Scientist: The target is a bacterial DUF4136 domain-containing protein: MPPQFAVASYIHPITHQRSVTPHYRIALRLTFALFLGAGSATAQSTEDVRRLSGVTSIDVRVEANWDEAITMDVGGATADQFSQALRMTFEETISSAEIAPVFQPGARYTIACHVDTFYEPGQIIYSLRTQLEEDASDGAPVIHWIRSWVGSFSMQQMHVMFTLGQACAERFLGDWQSANSR

The starting nanobody, numbered sequentially along its chain, is: EVQLVESGGGLVQPGGSLRLSCAASGRISDFLWMGWYRQAPGKGRELVAGINGGGTIIGYADSVKGRFTISRDNAKNTLYLQMNSLRPEDTAVYYCAFLTLDFGDGYATATDYWGQGTLVTVSS

Computed backbone of the complex, before any changes:
């Protein structure tokens, strides 16, 4: 039986009544722009794909920052429900793939899916980042492979939030399979 | 260019059942999300039920849990909504919607496709 989660009823578009601070919005937009600026003018390098070769076991982690306007305006859905959907779709997409690394809690390598959201009148802007991390003895993980994207959707398209974990997983699996298929 | 056509709406008494169908002109396995929405007169459109592209995650609005079941048939490229124990407040135009995400260099683009809707009226 597939896992289930609550979905919010359709909510009226976010309006001028938001109380999100300008500095937070500016910082999120600048973060998106800087990420895309470094990679958006040229194709992302595929050189790090070879670092996925031989990675046969992984742990998983998801991290998300849901803009307050999303949780206030979506009705019955909460940040915890969105984070649960993110984790469930991420893990399920990896675990259901025929050619994938084995999920193992505590593995040396962790594949992480990060989602950040930012309200703008009439739409939500999000960043999606997936990366392979390796534990390091000095506490700061080593990043072997990373991909990121920026997207947007209207409040009438809130279902996009439920696809982001699958998207993280599919982008990782595509590159991992390329590096580990003979 | 994907077209979605809903069918199966109609007039039904409270407590009755209907099964809605959403036939797609393309392969539904190519979509990341497929869902049913409804819009009652004078109200906004609300998500009723959804299923992800892999079929592994299903979500329902609280108002329909236990009464409605979303399903799909990939061979027939059709999404279904089985609606049981119907109530007058379920009266609405029901729409299906499908979503793709296309990834370019540093940008993800969402495209959604909507049907024209099918009317469900629940009244004695």
């Amino acid at each position: 039986m597939p896992p289930q989660f609550a979905v919010a009823s359709y909510i009226h578009p976010i309006t001028h009544q938001r109380s999100v601070t300008p500095h937070y919005r500016i910082a999120l937009r600048l973060t998106f722009a800087l990420f895309l600026g470094a990679g958006s003018a040229t194709a992302q390098s595929t050189e790090d794909v070879r670092r996925l070769s031989g990675v046969t076991s992984i742990d998983v982690r998801v991290e998300a920052n849901w803009d307050e306007a999303i949780t206030m305006d979506v009705g019955g859905a909460t940040a915890d429900q969105f984070s649960q959907a993110l984790r469930m779709t991420f893990e399920e997409t990896i675990s259901s793939a025929e050619i994938a690394p084995v999920f193992q809690p505590g593995a040396r390598y962790t594949i992480a899916c990060h989602v950040d959201t930012f309200y703008e009148p009439g739409q939500i802007i999000y960043s999606l980042r997936t990366q392979l991390e390796e534990d390091a003895s000095d506490g700061a993980p080593v990043i072997h492979w990373i991909r990121s994207w920026v997207g947007s959707f209207s409040m009438q398209q809130m279902h996009v939030m439920f696809t982001l974990g699958q998207a993280c997983a599919e982008r990782f699996l595509g590159d991992w399979q390329s590096a580990n298929s003979r | 260019e994907v077209q979605l056509v809903e069918s199966g709406g109609g007039l039904v008494q409270p407590g009755g059942s209907l099964r809605l169908s959403c036939a797609a002109s393309g392969r539904i396995s190519d979509f990341l999300w497929m869902g049913w929405y409804r819009q009652a007169p004078g109200k906004g459109r609300e998500l009723v039920a959804g299923i992800n592209g892999g079929g592994t995650i299903i979500g329902y609005a609280d108002s329909v849990k236990g009464r409605f079941t979303i399903s799909r048939d990939n061979a027939k490229n059709t999404l279904y909504l089985q609606m049981n124990s119907l109530r007058p407040e379920d009266t609405a135009v029901y729409y299906c919607a499908f979503l793709t995400l296309d990834f370019g260099d540093g940008y993800a683009t969402a495209t959604d496709y909507w049907g024209q809707g099918t009317l469900v009226t629940v009244s004695s």

Colleague: Every structure and binding effect here is computed, not measured.

Scientist: What do the nanobody replacements L32A and D112G do?

Colleague: They are predicted to diminish binding sharply. In CDR1, Leu32 rests against target Thr163 and Gln166; in CDR3, Asp112 hydrogen-bonds to target Gln157. Smaller residues probably forfeit these contacts, but the variant has no reliable placement, and either replacement could be responsible.

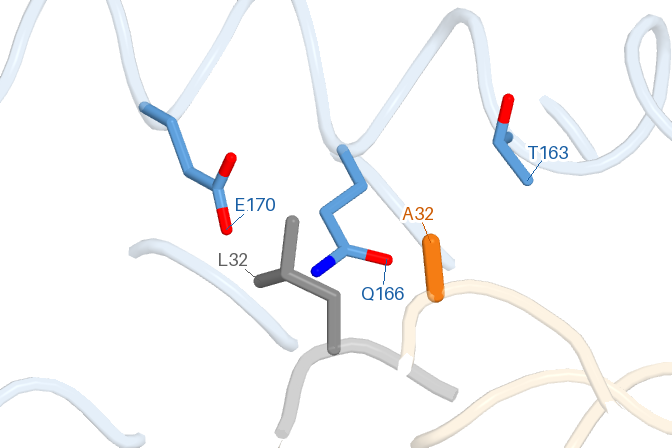
L32A near target Thr163, Gln166 and Glu170, with the old side chain gray, the new orange and target residues blue. Dashes in these pictures mark polar contacts in a single prediction; only those that persist from model to model count as bonds in the text.

Scientist: What about I57L in CDR2?

Colleague: The predicted effect is neutral. Leucine, similarly sized and hydrophobic, keeps isoleucine's contacts with target Phe5, Met88 and Thr89. Also reaching Ala85 brings no evident benefit, so Ile57 stays.

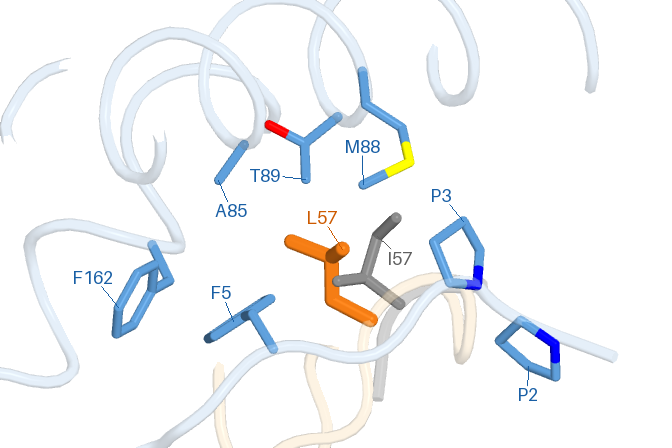
I57L beside target Phe5, Ala85, Met88 and Thr89.

Scientist: And G54L in CDR2 with Y107E in CDR3?

Colleague: This pair is expected to enhance affinity. Gly54 only grazes target Gln166, whereas leucine supplies a side chain that meets Thr93 on a target helix. Glu107, like tyrosine, brushes target Trp149 and Val150, but also approaches positively charged Arg25. The nanobody repositions, bringing its Ala108 against target Tyr126. The credit cannot be divided, and both enter the best design so far.

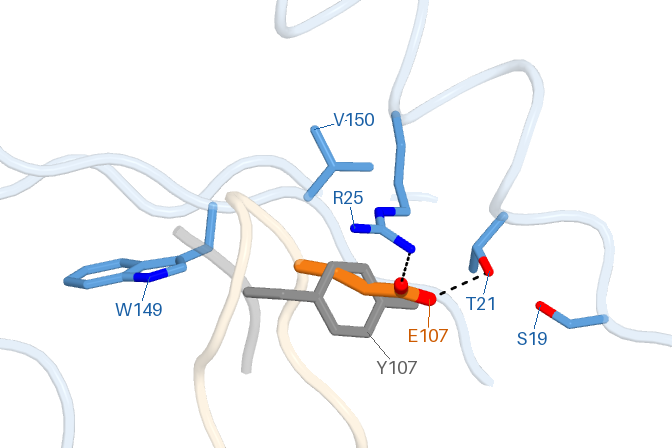
Y107E near target Arg25, Trp149 and Val150, with the old binder overlaid on the new pose.

Scientist: How do T56E and I58K fare in CDR2?

Colleague: They rank far lower. Thr56 hydrogen-bonds to target Glu92; glutamate instead puts like charges together, probably causing repulsion. Lys58 gives up isoleucine's hydrophobic contact with target Phe162, though its backbone bonds to Phe5 in the altered pose.

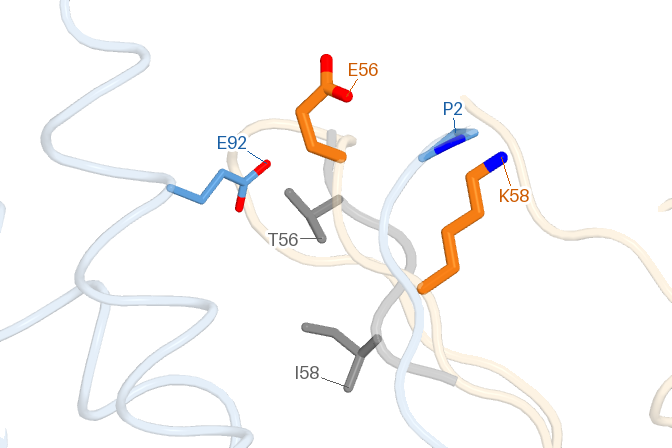
T56E and I58K with target Pro2 and Glu92, the old binder overlaid on the new pose.

Scientist: What happens with L54V and E107W?

Colleague: Predicted affinity is about unchanged. Valine preserves leucine's contact with target Thr93, and tryptophan leans on Val150, which glutamate only skims. The binder moves, and opposing effects could cancel. Neither is kept.

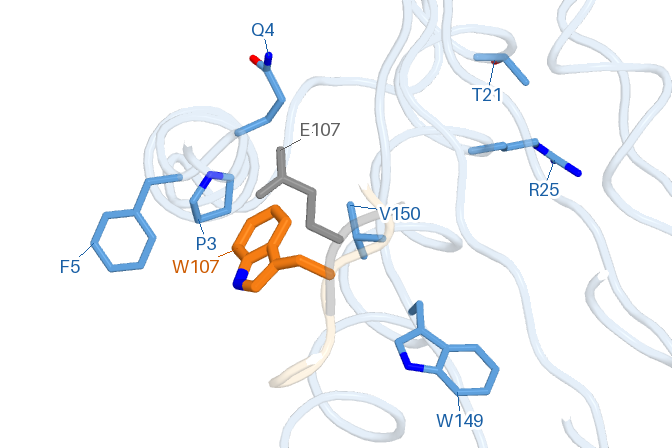
E107W near target Arg25, Trp149 and Val150.

Scientist: And L101R in CDR3?

Colleague: It is predicted to destabilize the complex severely. Leu101 lightly touches target Tyr126, Thr163, Leu164 and Ala167. Arginine yields no dependable arrangement to inspect, but a long, charged side chain plausibly fits badly in these largely nonpolar surroundings.

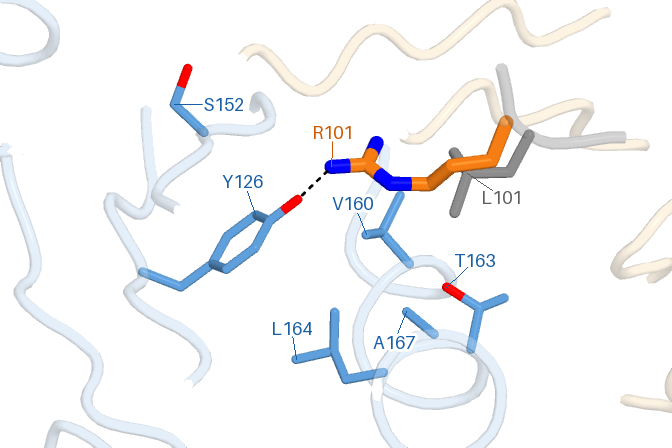
L101R among target Tyr126, Thr163, Leu164 and Ala167.

Scientist: What does G53S do in CDR2?

Colleague: It is predicted to boost binding. Glycine scarcely reaches target Gln166, while serine, small but carrying a hydroxyl, hydrogen-bonds to it. That bond likely helps, although the pose also adjusts, bringing binder Ile57 against target Pro2 and binder Lys65 against Gln4. Ser53 joins the best design so far.

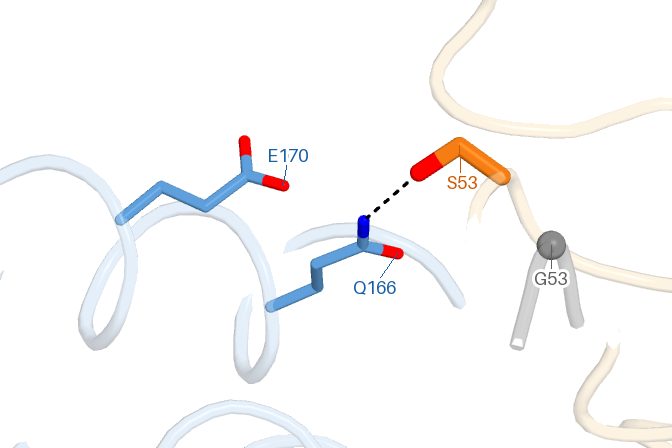
G53S beside target Gln166 and Glu170.

Scientist: How about L54T with I57F?

Colleague: The predicted effect is strongly negative. The shorter, more polar Thr54 loses leucine's hold on target Thr93. Phe57 moves from target Pro2 to Ala85, Met88 and Thr89, while binder Thr56 and Ile58 lose target Glu92's hydrogen bond and the Phe162 contact, respectively. The bulky ring may be displacing its neighbors.

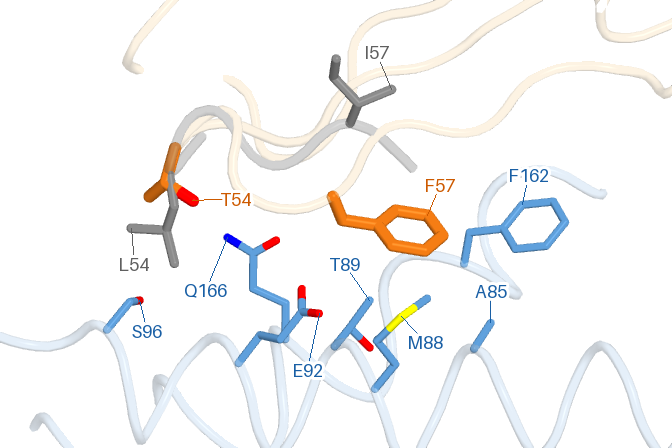
L54T and I57F near target Met88, Thr89, Glu92 and Phe162.

Scientist: And D105E in CDR3?

Colleague: It ranks about level. Neither acidic side chain touches the target consistently, so extra length apparently offers little. The binder's contacts with target Pro2 and Gln4 lapse without evident cost. Asp105 remains.

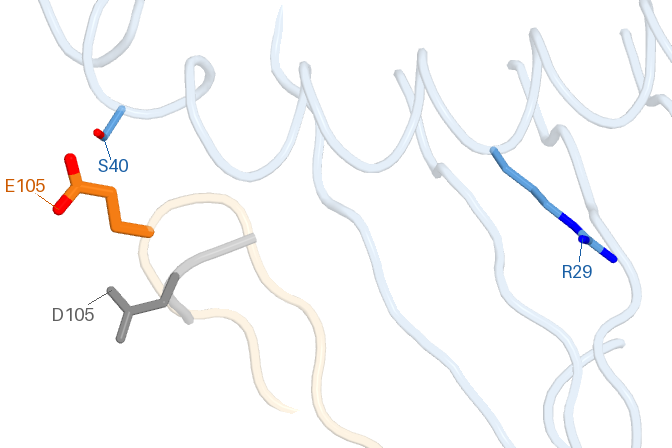
D105E with target Arg29 and Ser40.

Scientist: What comes of L99P and G106M, both in CDR3?

Colleague: They are expected to reduce affinity greatly. Leu99 covers target His159, Val160 and Thr163; proline retains only His159 and constrains the backbone. Met106 keeps glycine's backbone bond to target Val150 and reaches Phe35. Despite new backbone bonds elsewhere, the repositioned binder loses other contacts, including Asn52's bond to target Gln166, which may outweigh the gains.

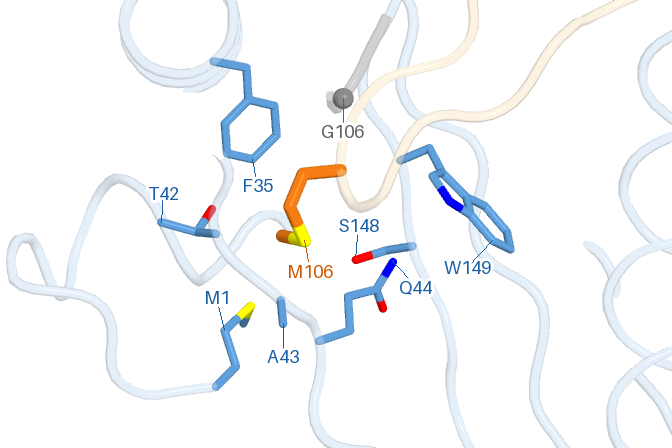
G106M near target Phe35, Gln44 and Trp149.

Scientist: What about W33R in CDR1 with F103H in CDR3?

Colleague: That variant ranks much lower. Trp33 lies against target His159 and Thr163, and Phe103 nestles among target Leu128, Trp149, Ala167 and Arg171. No trustworthy pose emerges, so I can only infer that one or both sites prefer their hydrophobic rings to charged or polar substitutes.

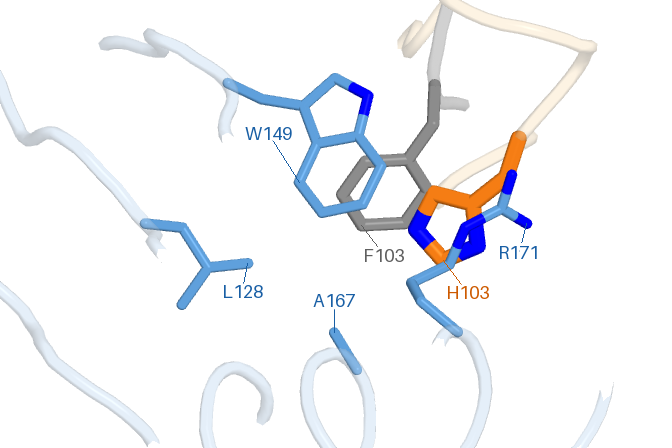
F103H among target Leu128, Trp149, Ala167 and Arg171, with the variant overlaid on the earlier pose.

Scientist: And E107Y with A110I in CDR3?

Colleague: Predicted binding is greatly diminished. Both side chains go from glancing to fuller contact: Tyr107 with target Leu36 and Val150, Ile110 with Phe153 and Val160. But the pose changes, separating framework Leu47 from target Phe162 and binder Leu99 from target Thr163. Added bulk may disturb the wider fit.

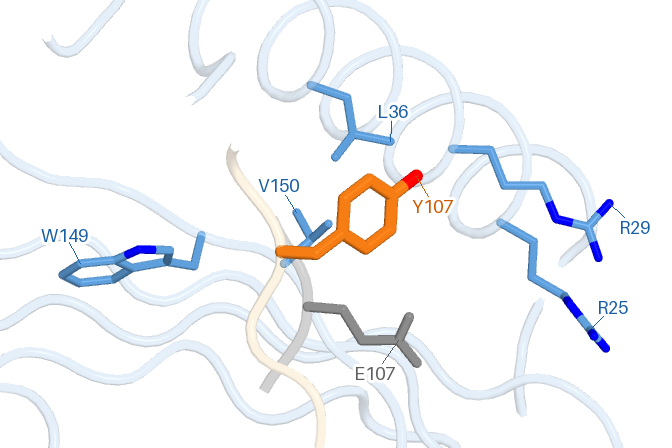
E107Y near target Arg29, Leu36 and Val150.

Scientist: What does W33L do alone?

Colleague: It is predicted to destabilize the complex markedly. Leucine still touches target His159 and Thr163, but binder Asp112 loses its hydrogen bond to His159, and the contacts with target Pro2 and Gln4 disappear. Hydrophobicity alone seems insufficient; tryptophan's broad ring probably matters.

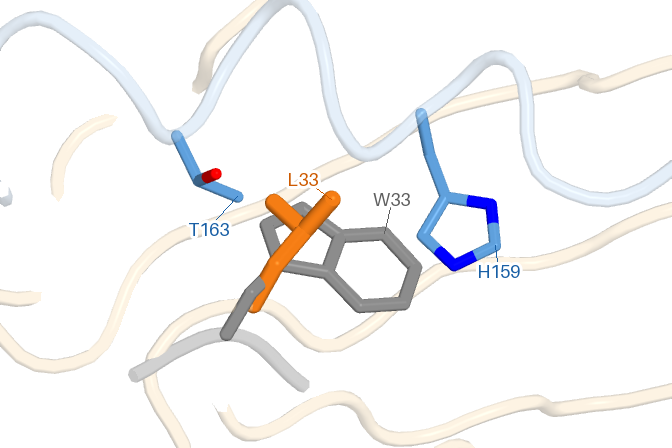
W33L beside target His159 and Thr163.

Scientist: How do N52S in CDR2 and E107L fare?

Colleague: Their predicted effect is negative. Asn52 hydrogen-bonds to target Gln166, which the shorter serine hardly reaches. Leu107 skims target Trp149 and Val150 just as glutamate does. The missing bond is a plausible cause, though removing the charge may contribute.

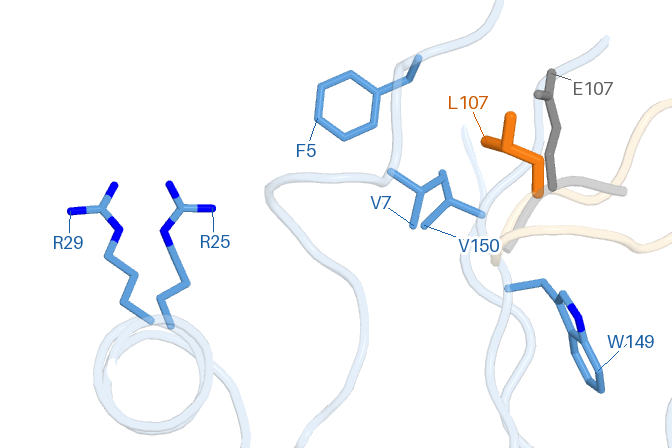
E107L near target Arg25, Arg29, Trp149 and Val150.

Scientist: And A110V by itself?

Colleague: It is expected to reduce affinity. Valine presses on target Val160, which alanine only brushes, yet the binder loses contacts elsewhere, including Leu47's with target Phe162. Together with the isoleucine trial, this suggests little room for branched side chains here.

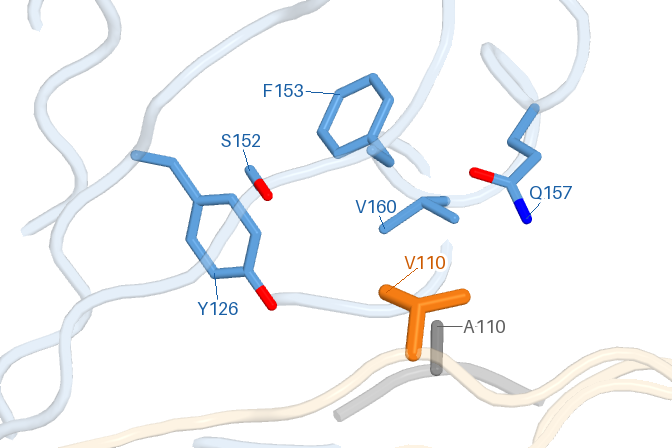
A110V near target Phe153, Gln157 and Val160.

Scientist: What about L32I with I58L?

Colleague: These are predicted to stabilize the complex. Ile32 keeps leucine's contacts with target Thr163 and Gln166 and adds Ala167, while Leu58 stays against Phe162. Different branching may fit this helix more closely. The pose shifts and drops the binder Leu47, Ile57 and Lys65 contacts, so contacts explain the gain only partly. Both enter the best design so far.

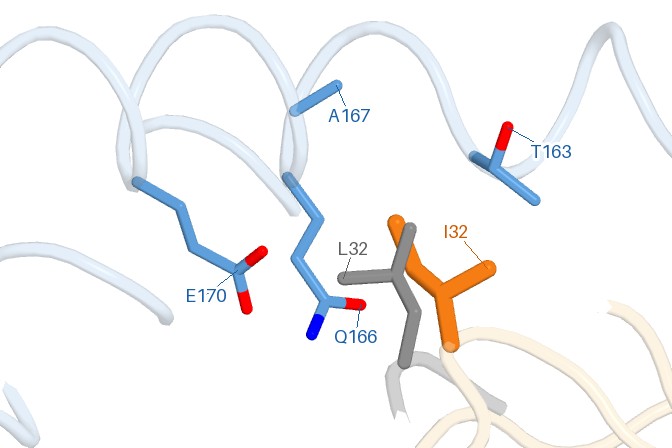
L32I beside target Thr163, Gln166 and Ala167.

Scientist: And L58K with D105E?

Colleague: The pair ranks lower. Lysine abandons target Phe162 and merely grazes Gln4 and Phe5, while Glu105 just reaches target Thr42. As the binder moves, its Ile57 gains contacts, but its Asn52, Leu54 and Ala108 lose theirs. D105E alone is neutral in the earlier trial, making lysine the likelier cause.

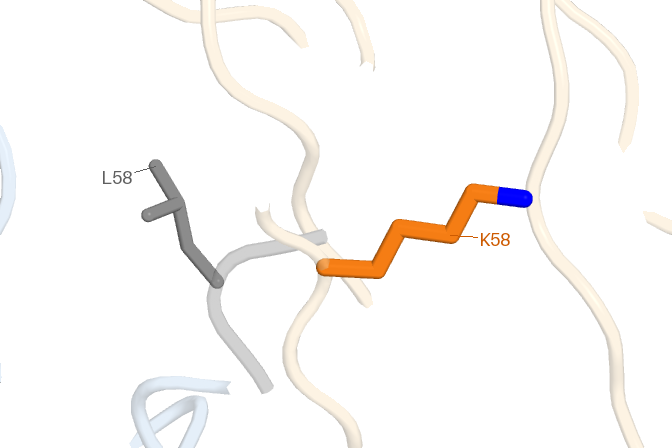
L58K with the old binder overlaid on the new pose and no target residue close enough to draw.

Scientist: Which design is best overall?

Colleague: The one carrying L32I, G53S, G54L, I58L and Y107E. It ranks far higher than the start, with a confidently predicted interface. Its sequence is: EVQLVESGGGLVQPGGSLRLSCAASGRISDFIWMGWYRQAPGKGRELVAGINSLGTILGYADSVKGRFTISRDNAKNTLYLQMNSLRPEDTAVYYCAFLTLDFGDGEATATDYWGQGTLVTVSS

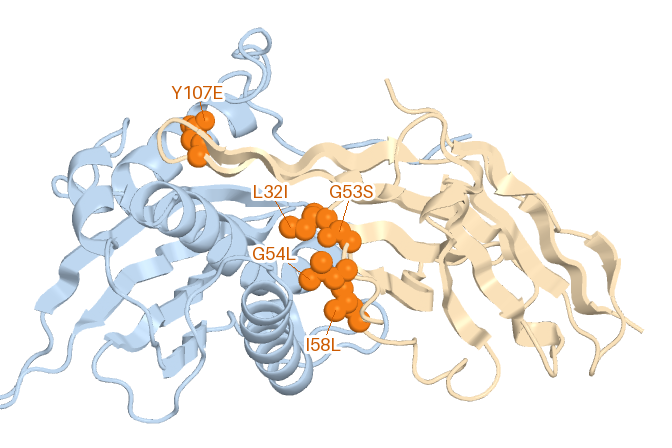
The final complex, target pale blue and binder pale orange, with side chains that differ from the start as orange spheres.

Scientist: What does this target want from a binder?

Colleague: The predictions favor hydrophobic side chains along the target helix from His159 to Arg171: binder Ile32, Trp33, Leu58, Leu99 and Leu101, with Phe103 also reaching the target's strands. Binder Leu54 adds contact at target Thr93.

Polar partners surround these. Binder Asn52 and Ser53 bond to target Gln166, Thr56 to Glu92, and Tyr37 and Asp112 to His159. The backbone of binder Gly106 and Ala108 pairs with target Val150. Binder Glu107 ends up in a salt bridge with target Arg29, though that position may accept other residues.

The predictions disfavor shrinking Trp33, placing arginine at binder position 101 and enlarging Ala110. Paired trials also suggest avoiding lysine at 58 and negative charge facing target Glu92. An extra contact is no assurance of better predicted binding when the rest of the interface moves to accommodate it.